Designing a nanobody against an Actinomycetes ribosome-associated protein

How does a binder grip a surface where prolines and small hydrophobic side chains lie among charges and exposed backbone? It has to cover the greasy patches while giving partners to the polar groups it takes away from water. That is the problem at this site on a ribosome-associated protein from Actinomycetes.

The target, possibly one domain of the protein: MGDDGGVKIRDPQPGALPEPEPVPIRDESIRLGQFLKLANLADDGVRARELVTAGDVLVNGRTETRRGRQLTRGDRVTVRGPGGAQSAVVG

The starting nanobody: QVQLQESGGGLVQAGGSLRLSCAASGSISIGLVTTWYRQAPGKQREWVATMNKDGYTVYASSVEGRFTLSRDNAKNTVYLQMNSLKPEDTAVYYCNLRKGFTHYWGQGTQVTVSS

Structure prediction before any mutation:
Amino acid sequence: MGDDGGVKIRDPQPGALPEPEPVPIRDESIRLGQFLKLANLADDGVRARELVTAGDVLVNGRTETRRGRQLTRGDRVTVRGPGGAQSAVVG
Amino acid sequence: QVQLQESGGGLVQAGGSLRLSCAASGSISIGLVTTWYRQAPGKQREWVATMNKDGYTVYASSVEGRFTLSRDNAKNTVYLQMNSLKPEDTAVYYCNLRKGFTHYWGQGTQVTVSS
Repeated sequence: MGDDGGVKIRDPQPGALPEPEPVPIRDESIRLGQFLKLANLADDGVRARELVTAGDVLVNGRTETRRGRQLTRGDRVTVRGPGGAQSAVVG
Repeated sequence: QVQLQESGGGLVQAGGSLRLSCAASGSISIGLVTTWYRQAPGKQREWVATMNKDGYTVYASSVEGRFTLSRDNAKNTVYLQMNSLKPEDTAVYYCNLRKGFTHYWGQGTQVTVSS
């Protein structure tokens, strides 16, 4: 690959990142349902509730079924779905 | 169908500034979670900064105070303003946009900071 202005990368940075990206929150804590929406792991509150109720959401590796679970910075949220799992860290 | 295109890289002297752009096209909105990474030759990819869906930002400690994320929803573009650049900031910068279970990547833009 040259450095003369043309870099072609067919799969430049695949989703195999070693850590999920931090997603910032405004306050010192956030409710799980709100974080799912804020991190775009759920499109809206209905979808967030569906994911949580179905047992498809893990907090720090453990299934969480309460949308009101309080999260703080450093907590890792993982959502299971048909295309696999996706995670974000409260930042 | 979704494409991210970075631009604004180049050669700049230490202490200078550059503004990188990440423009999204297709059906996806830049108003989602947007992250910048960088990678210098021979080094692992490094997280730089993230903007959440509401526009709040977080920065790596190495760039905090010097780099600022912003978003222009009308242009479907996120900007990374880089001030007080150092030779250590030399890297290819990539933007990433996450929607649910999908990550979209740009092809990268080179930033070279000379001493």

All structures and binding changes here are computed, not measured, and reflect how a structure prediction model rates each variant's interface. Numbering is sequential along each chain, with no antibody scheme. Swapped residues always belong to the binder, and their contact partners to the target. Each variant is built on the current lead, initially the starting nanobody.

1. Problem: In CDR2, Thr50 rests on target Pro22 and hydrogen-bonds to its backbone, while Asp54 touches Leu38. In CDR3, Phe101 covers Val79, Arg80, Gly81 and Gln86. Is the interaction likely to be reinforced by p.Thr50Phe, p.Asp54Tyr and p.Phe101Asn? Solution: No, it is predicted to be severely undermined. No reliable pose emerges. Losing a hydrogen-bonding hydroxyl and a broad nonpolar contact could both matter.

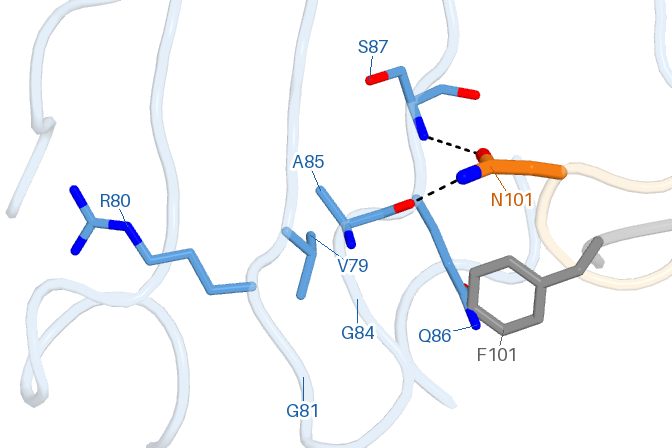
The p.Phe101Asn swap, old side chain gray and new orange, with target residues including Val79, Arg80 and Gln86 in blue. The close-ups each come from a single predicted structure, whose polar contacts are dashed; the description keeps to bonds found in a majority of the models.

2. Problem: Thr35 in CDR1 grazes target Glu21, Tyr56 in CDR2 lies against Pro24 and Arg26, and Phe101 covers the Val79 patch. Can a variant with p.Thr35Leu, p.Tyr56Trp and p.Phe101Tyr out-bind the current lead? Solution: No, it falls short in the prediction. Its placement is uncertain. All three side chains grow, so crowding is possible.

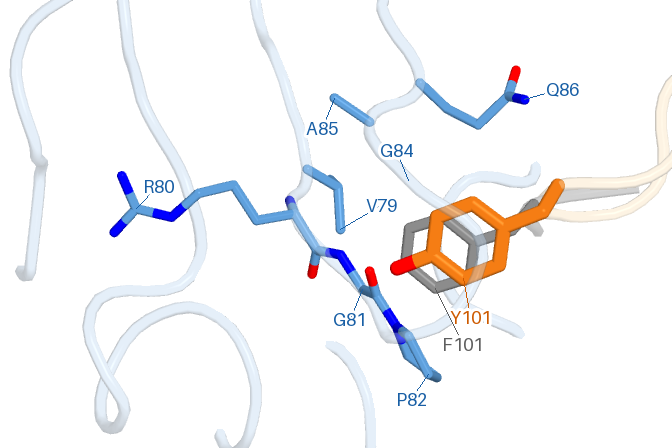
The p.Phe101Tyr swap beside target Val79, Gly81 and Gln86.

3. Problem: Thr50 meets target Pro22, Tyr56 meets Pro24 and Arg26, and Phe101 meets the Val79 patch. Judge p.Thr50Gly, p.Tyr56Asn and p.Phe101Leu together: does binding drop? Solution: Yes, predicted binding drops. The model settles on no clear arrangement. Shrinking three contact residues may sacrifice packing, though their separate effects are unknown.

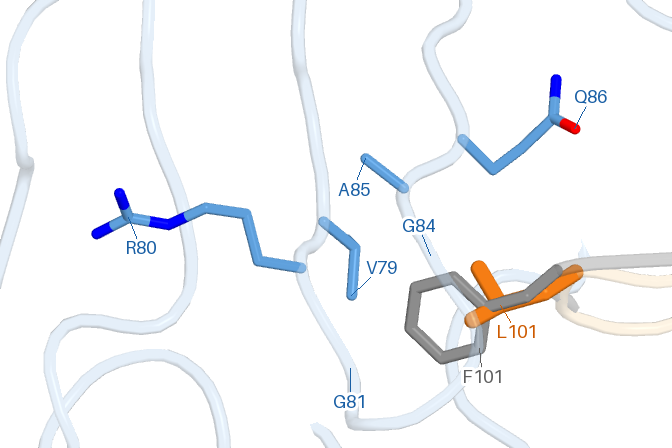
The p.Phe101Leu swap near target Val79, Arg80 and Gln86.

4. Problem: Is the interaction likely to be reinforced by p.Phe101His alone, changing the ring that covers target Val79, Arg80, Gly81 and Gln86? Solution: No, it is expected to weaken. The new contacts cannot be trusted, but histidine is more polar, which suggests that this patch prefers a hydrophobic partner.

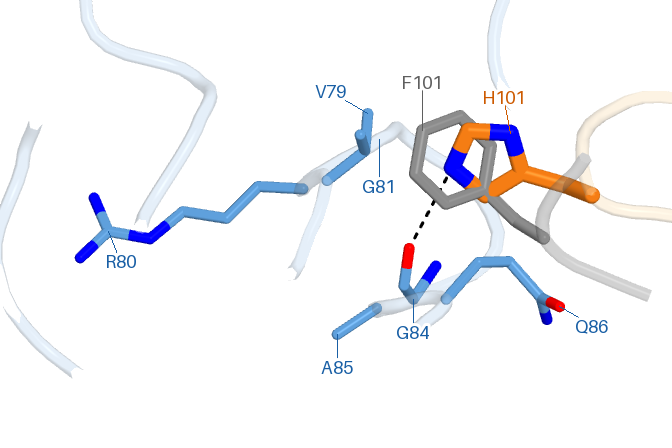
The p.Phe101His swap facing target Val79, Gly81 and Gln86.

5. Problem: Leu32 in CDR1 only brushes target Asn40. Can the p.Leu32Thr variant out-bind the current lead? Solution: No, the prediction is roughly a tie, and leucine stays. Thr32 hydrogen-bonds to Asn40, and binder Arg98 gains packing against Glu21. The new bond may merely replace one with water.

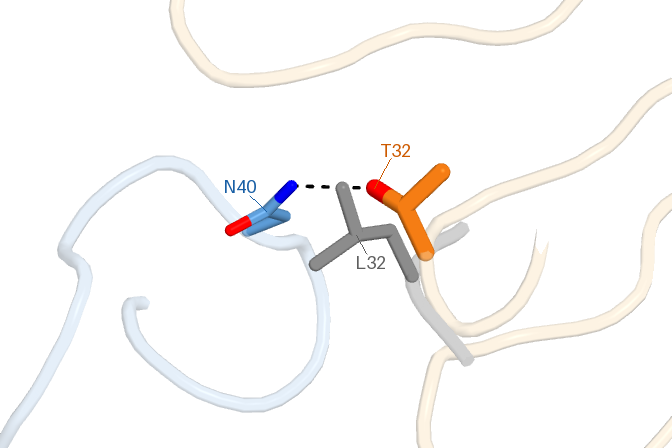
The p.Leu32Thr swap next to target Asn40.

6. Problem: Val58 in CDR2 nestles against target Pro22 and Pro24. Judge the p.Val58Phe variant: does binding drop? Solution: Yes, modelled binding drops sharply. No dependable complex results. The rigid prolines probably leave room for a compact side chain but not a phenyl ring.

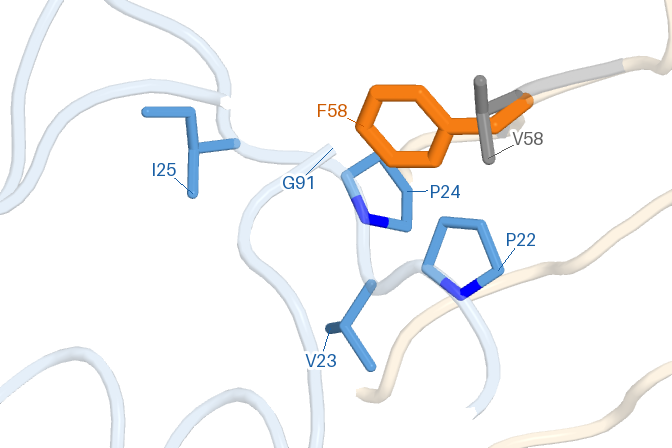
The p.Val58Phe variant laid onto the current lead's pose, near target Pro22, Val23 and Pro24.

7. Problem: Asn52 in CDR2 hydrogen-bonds to the backbone of target Pro24 and touches both Pro24 and Leu38. Is p.Asn52Met likely to reinforce the interaction? Solution: No, the predicted interaction is greatly undermined. The binder cannot be placed with confidence. Methionine is longer and lacks the amide, so it probably forfeits both fit and hydrogen bond.

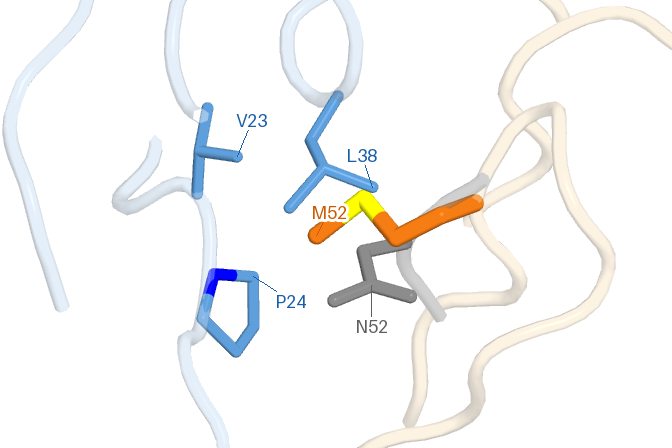
The p.Asn52Met swap beside target Val23, Pro24 and Leu38.

8. Problem: In CDR3, Arg98 forms a salt bridge with target Glu21 and hydrogen-bonds to the Ala39 backbone, Phe101 covers the Val79 patch, and His103 hydrogen-bonds to Gln86. Can p.Arg98Pro, p.Phe101Ile and p.His103Asp together out-bind the current lead? Solution: No, the variant is predicted to fall far short. Its pose is unresolved. Removing a positive charge and adding a negative one near Glu21 is a plausible cause, although no swap is isolated.

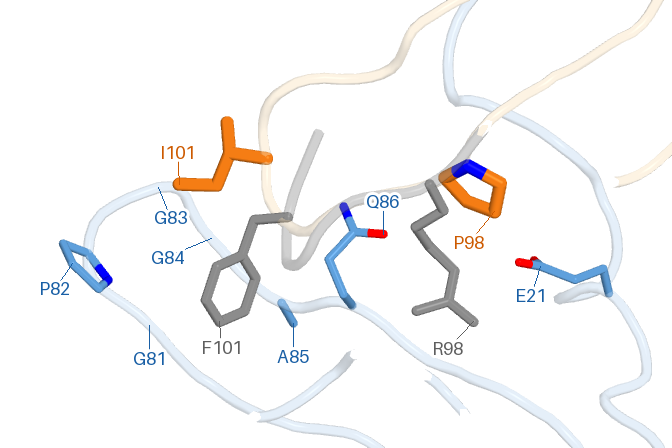
The p.Phe101Ile and p.Arg98Pro swaps laid onto the current lead's pose, near target Glu21, Gly81 and Gln86.

9. Problem: Judge p.Arg98Trp, which replaces the arginine linking target Glu21 and Ala39: does binding drop? Solution: Yes, computed binding drops steeply. There is no trustworthy pose to inspect, but a bulky neutral ring cannot form the salt bridge, which may explain the loss.

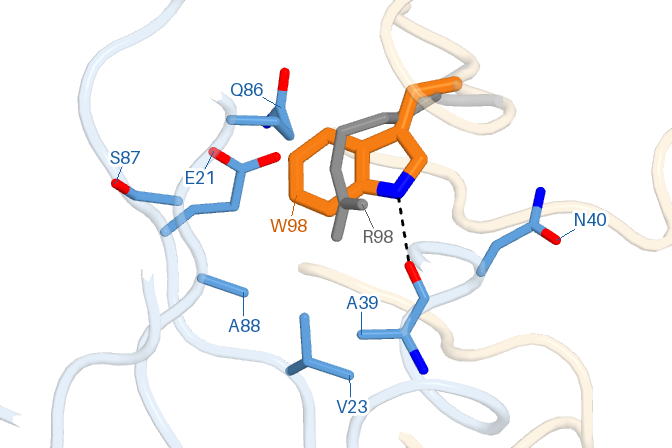
The p.Arg98Trp swap among target Glu21, Ala39 and Gln86.

10. Problem: Thr35 skims target Glu21, Asp54 touches Leu38, and Arg98 holds Glu21 and Ala39. Is the interaction likely to be reinforced by p.Thr35Ile, p.Asp54Glu and p.Arg98Gly? Solution: No, it is expected to be badly undermined. The docking is uncertain. Losing arginine could suffice, but the other swaps may contribute.

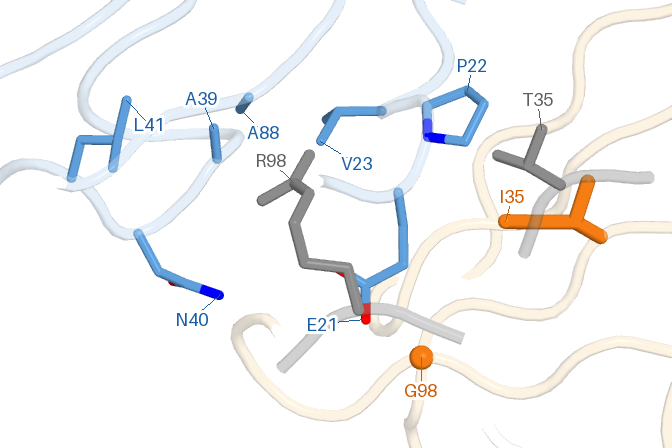
The p.Arg98Gly and p.Thr35Ile swaps near target Glu21 and Ala39.

11. Problem: Val33 in CDR1 touches target Ala39, Asn52 bonds to the Pro24 backbone, and Gly100 in CDR3 pairs backbone to backbone with Asn40. Can a variant with p.Val33Tyr, p.Asn52Phe and p.Gly100Gln out-bind the current lead? Solution: No, it falls far short in the model. No convincing pose appears. Added bulk may keep the binder from reaching the target's backbone.

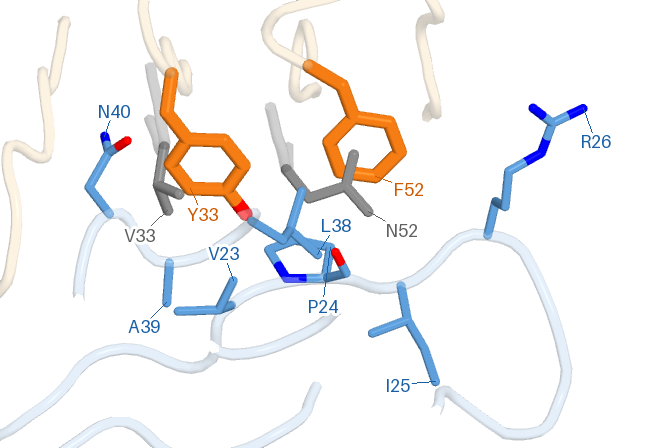
The p.Val33Tyr and p.Asn52Phe swaps beside target Pro24, Leu38 and Ala39.

12. Problem: Judge p.Arg98Leu, which puts an aliphatic side chain where arginine engages target Glu21 and Ala39: does binding drop? Solution: Yes, predicted binding drops heavily. The geometry is again unreliable. Since leucine fares as poorly as tryptophan, arginine's charge and hydrogen bonding probably matter more than filling the space.

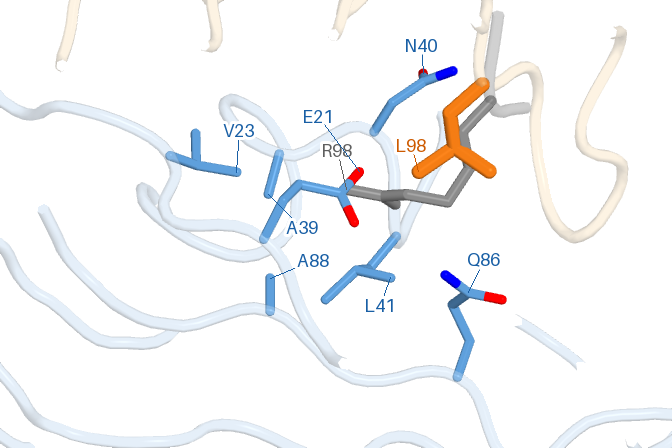
The p.Arg98Leu swap near target Glu21, Ala39 and Leu41.

13. Problem: His103 in CDR3 hydrogen-bonds to target Gln86. Is the interaction likely to be reinforced by p.His103Arg? Solution: Yes, it is predicted to be reinforced, and this variant becomes the current lead. Arg103 keeps the Gln86 bond and adds a salt bridge to Glu21. In the binder's framework, Tyr37 gains a hydrogen bond to Glu21, while Trp105 leaves Leu17. The longer, positive side chain seems to help by reaching both partners.

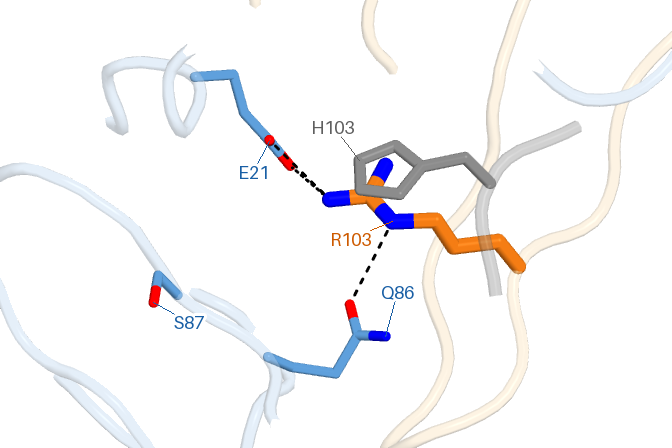
The p.His103Arg swap with target Glu21, Gln86 and Ser87.

14. Problem: Val33 in CDR1 leans on target Ala39. Can the p.Val33Gly variant out-bind the current lead? Solution: Yes, the model says it can, and the swap is carried forward. Gly33 has no lasting contact, but the pose shifts. Binder Leu32 gains a backbone hydrogen bond to Asn40, and Arg98 bonds to the Ser87 backbone, while binder Thr50 and Asp54 lose packing. Removing the side chain may let its neighbors settle more favorably.

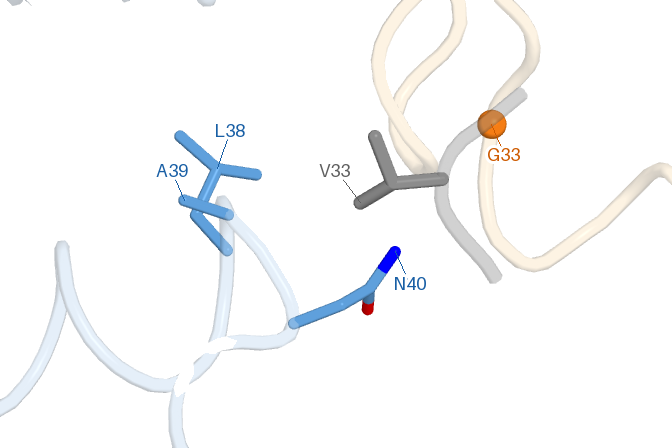
The p.Val33Gly swap beside target Leu38, Ala39 and Asn40.

15. Problem: Thr35 now hydrogen-bonds to target Glu21, Tyr56 lies on Pro24 and Arg26, and Phe101 touches Gly81 and Gln86. Judge p.Thr35Val, p.Tyr56His and p.Phe101Ile together: does binding drop? Solution: No, predicted binding climbs, and all three swaps join the current lead. Val35 sits against Glu21, His56 touches and hydrogen-bonds to Arg26, and Ile101 reaches Val79 as well as Gly81 and Gln86. Binder Thr50 regains its packing. The overall fit may be closer, but this variant cannot apportion the credit.

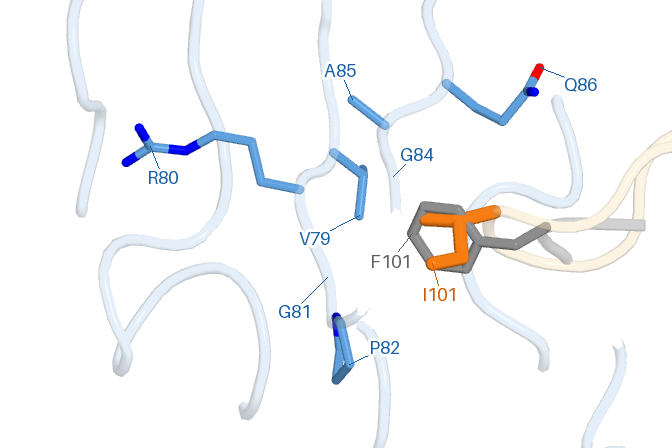
The p.Phe101Ile swap facing target Val79, Gly81 and Gln86.

16. Problem: Gly100 shares a backbone hydrogen bond with target Asn40. Is p.Gly100Leu likely to reinforce the interaction? Solution: No, it is expected to undermine it. Leu100 keeps that bond and reaches Ala42 and Asp43, but binder Lys53 loses its backbone bond to Leu38, and Asp54 its contact there. A greasy group beside a carboxylate, with CDR2 loosened, may cost more than the new packing repays.

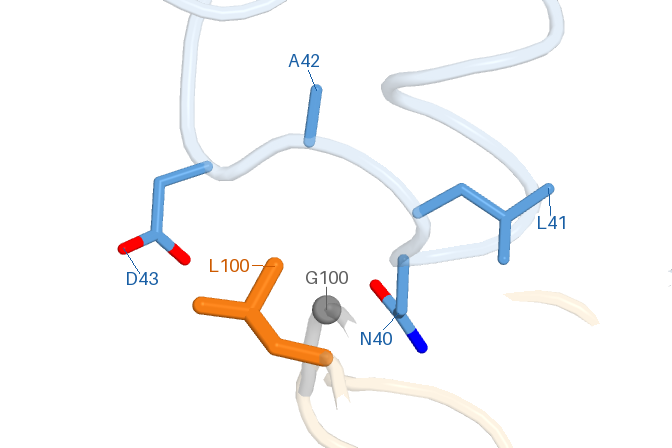
The p.Gly100Leu swap near target Asn40, Ala42 and Asp43.

17. Problem: Ile101 contacts target Val79, Gly81 and Gln86. Can the p.Ile101Phe variant out-bind the current lead? Solution: No, its computed binding falls short. The ring adds contacts with Arg80 and Pro82, yet binder Thr50 leaves Val23 and Lys53 loses its backbone bond to Leu38. In this setting, the smaller isoleucine apparently lets the rest of the interface seat better.

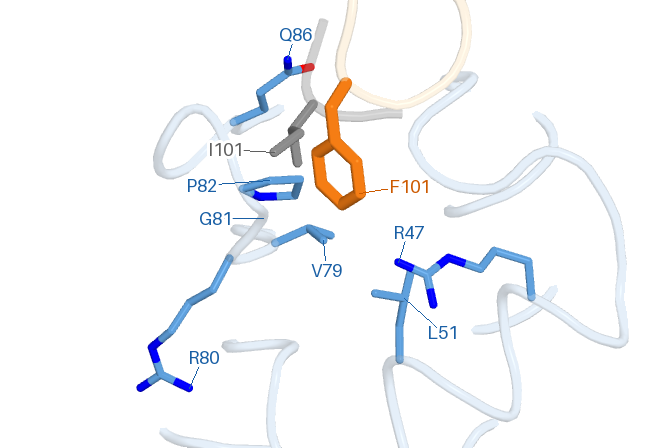
The p.Ile101Phe swap beside target Val79, Arg80 and Pro82.

18. Problem: Lys53 in CDR2 lies against target Leu38, bonds to its backbone and hydrogen-bonds to Asn40. His56 holds Arg26, and Ile101 covers the Val79 patch. Judge p.Lys53Val, p.His56Trp and p.Ile101Phe together: does binding drop? Solution: Yes, modelled binding drops sharply. Val53 scarcely reaches Lys37 and Leu38, Trp56 spans Pro24 to Arg26 without the hydrogen bond, and Phe101 covers Val79 to Pro82. Lost polar contacts probably compound the cost of phenylalanine.

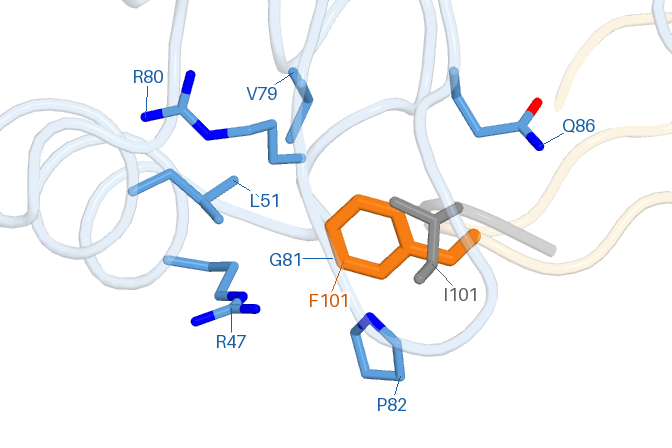
The p.Ile101Phe swap with target Val79, Gly81 and Pro82.

19. Problem: Gly33 has no stable partner, His56 holds target Arg26, and Gly100 pairs with Asn40. Is the interaction likely to be reinforced by p.Gly33Val, p.His56Trp and p.Gly100Leu? Solution: No, it is predicted to be undermined. Val33 touches Ala39, Trp56 covers Pro24 and Arg26, and Leu100 reaches Ala42 and Asp43. However, binder Lys53 loses its bond to Asn40, and Lys99 its salt bridge to Asp43. Extra packing seems a poor trade for these polar links.

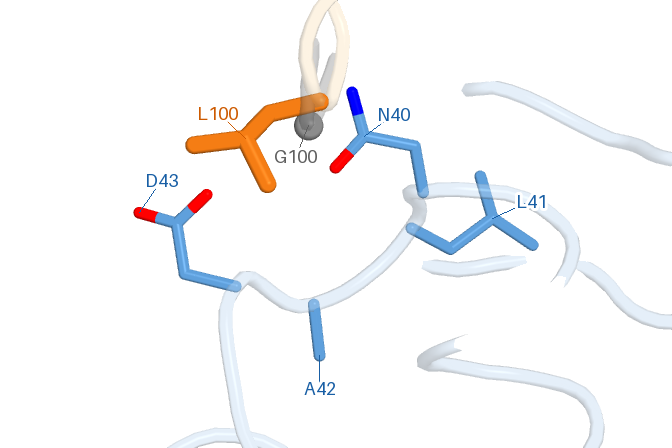
The p.Gly100Leu swap alongside target Asn40, Leu41, Ala42 and Asp43.

The best design is variant 15, which carries p.Val33Gly, p.Thr35Val, p.Tyr56His, p.Phe101Ile and p.His103Arg. Its predicted binding is far better than the starting nanobody's, although the interface is modelled with only moderate confidence.

Its sequence: QVQLQESGGGLVQAGGSLRLSCAASGSISIGLGTVWYRQAPGKQREWVATMNKDGHTVYASSVEGRFTLSRDNAKNTVYLQMNSLKPEDTAVYYCNLRKGITRYWGQGTQVTVSS

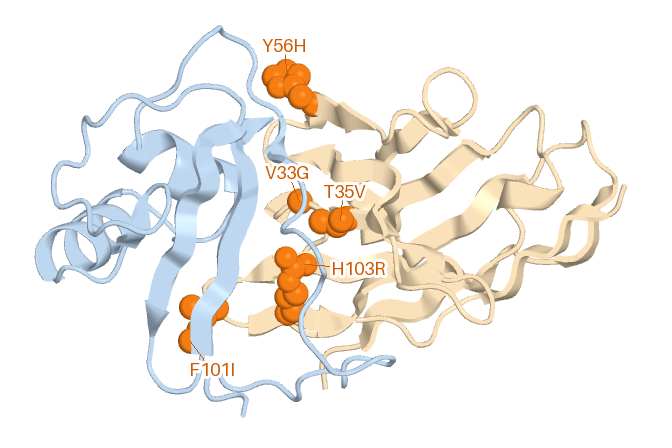
The whole final complex, with the target pale blue, the binder pale orange and the side chains that differ from the start as orange spheres.

What does this target want? The predictions favor positive, hydrogen-bonding side chains around target Glu21, supplied by binder Arg98 and Arg103. Along target Pro22 to Pro24, they favor compact residues: binder Thr50 and Asn52 to bond with the backbone, and Val58 to fit against the prolines. The patch around target Val79 appears to suit a hydrophobic residue at binder position 101, with isoleucine ahead of phenylalanine in the final setting. Binder Val35, Lys53 and His56 also make contacts, though none is tested alone, and glycine is favored at binder positions 33 and 100.

The predictions argue against replacing binder Arg98 with a neutral residue, putting large nonpolar groups at binder positions 52 or 58, and adding local packing at the expense of hydrogen bonds and salt bridges elsewhere.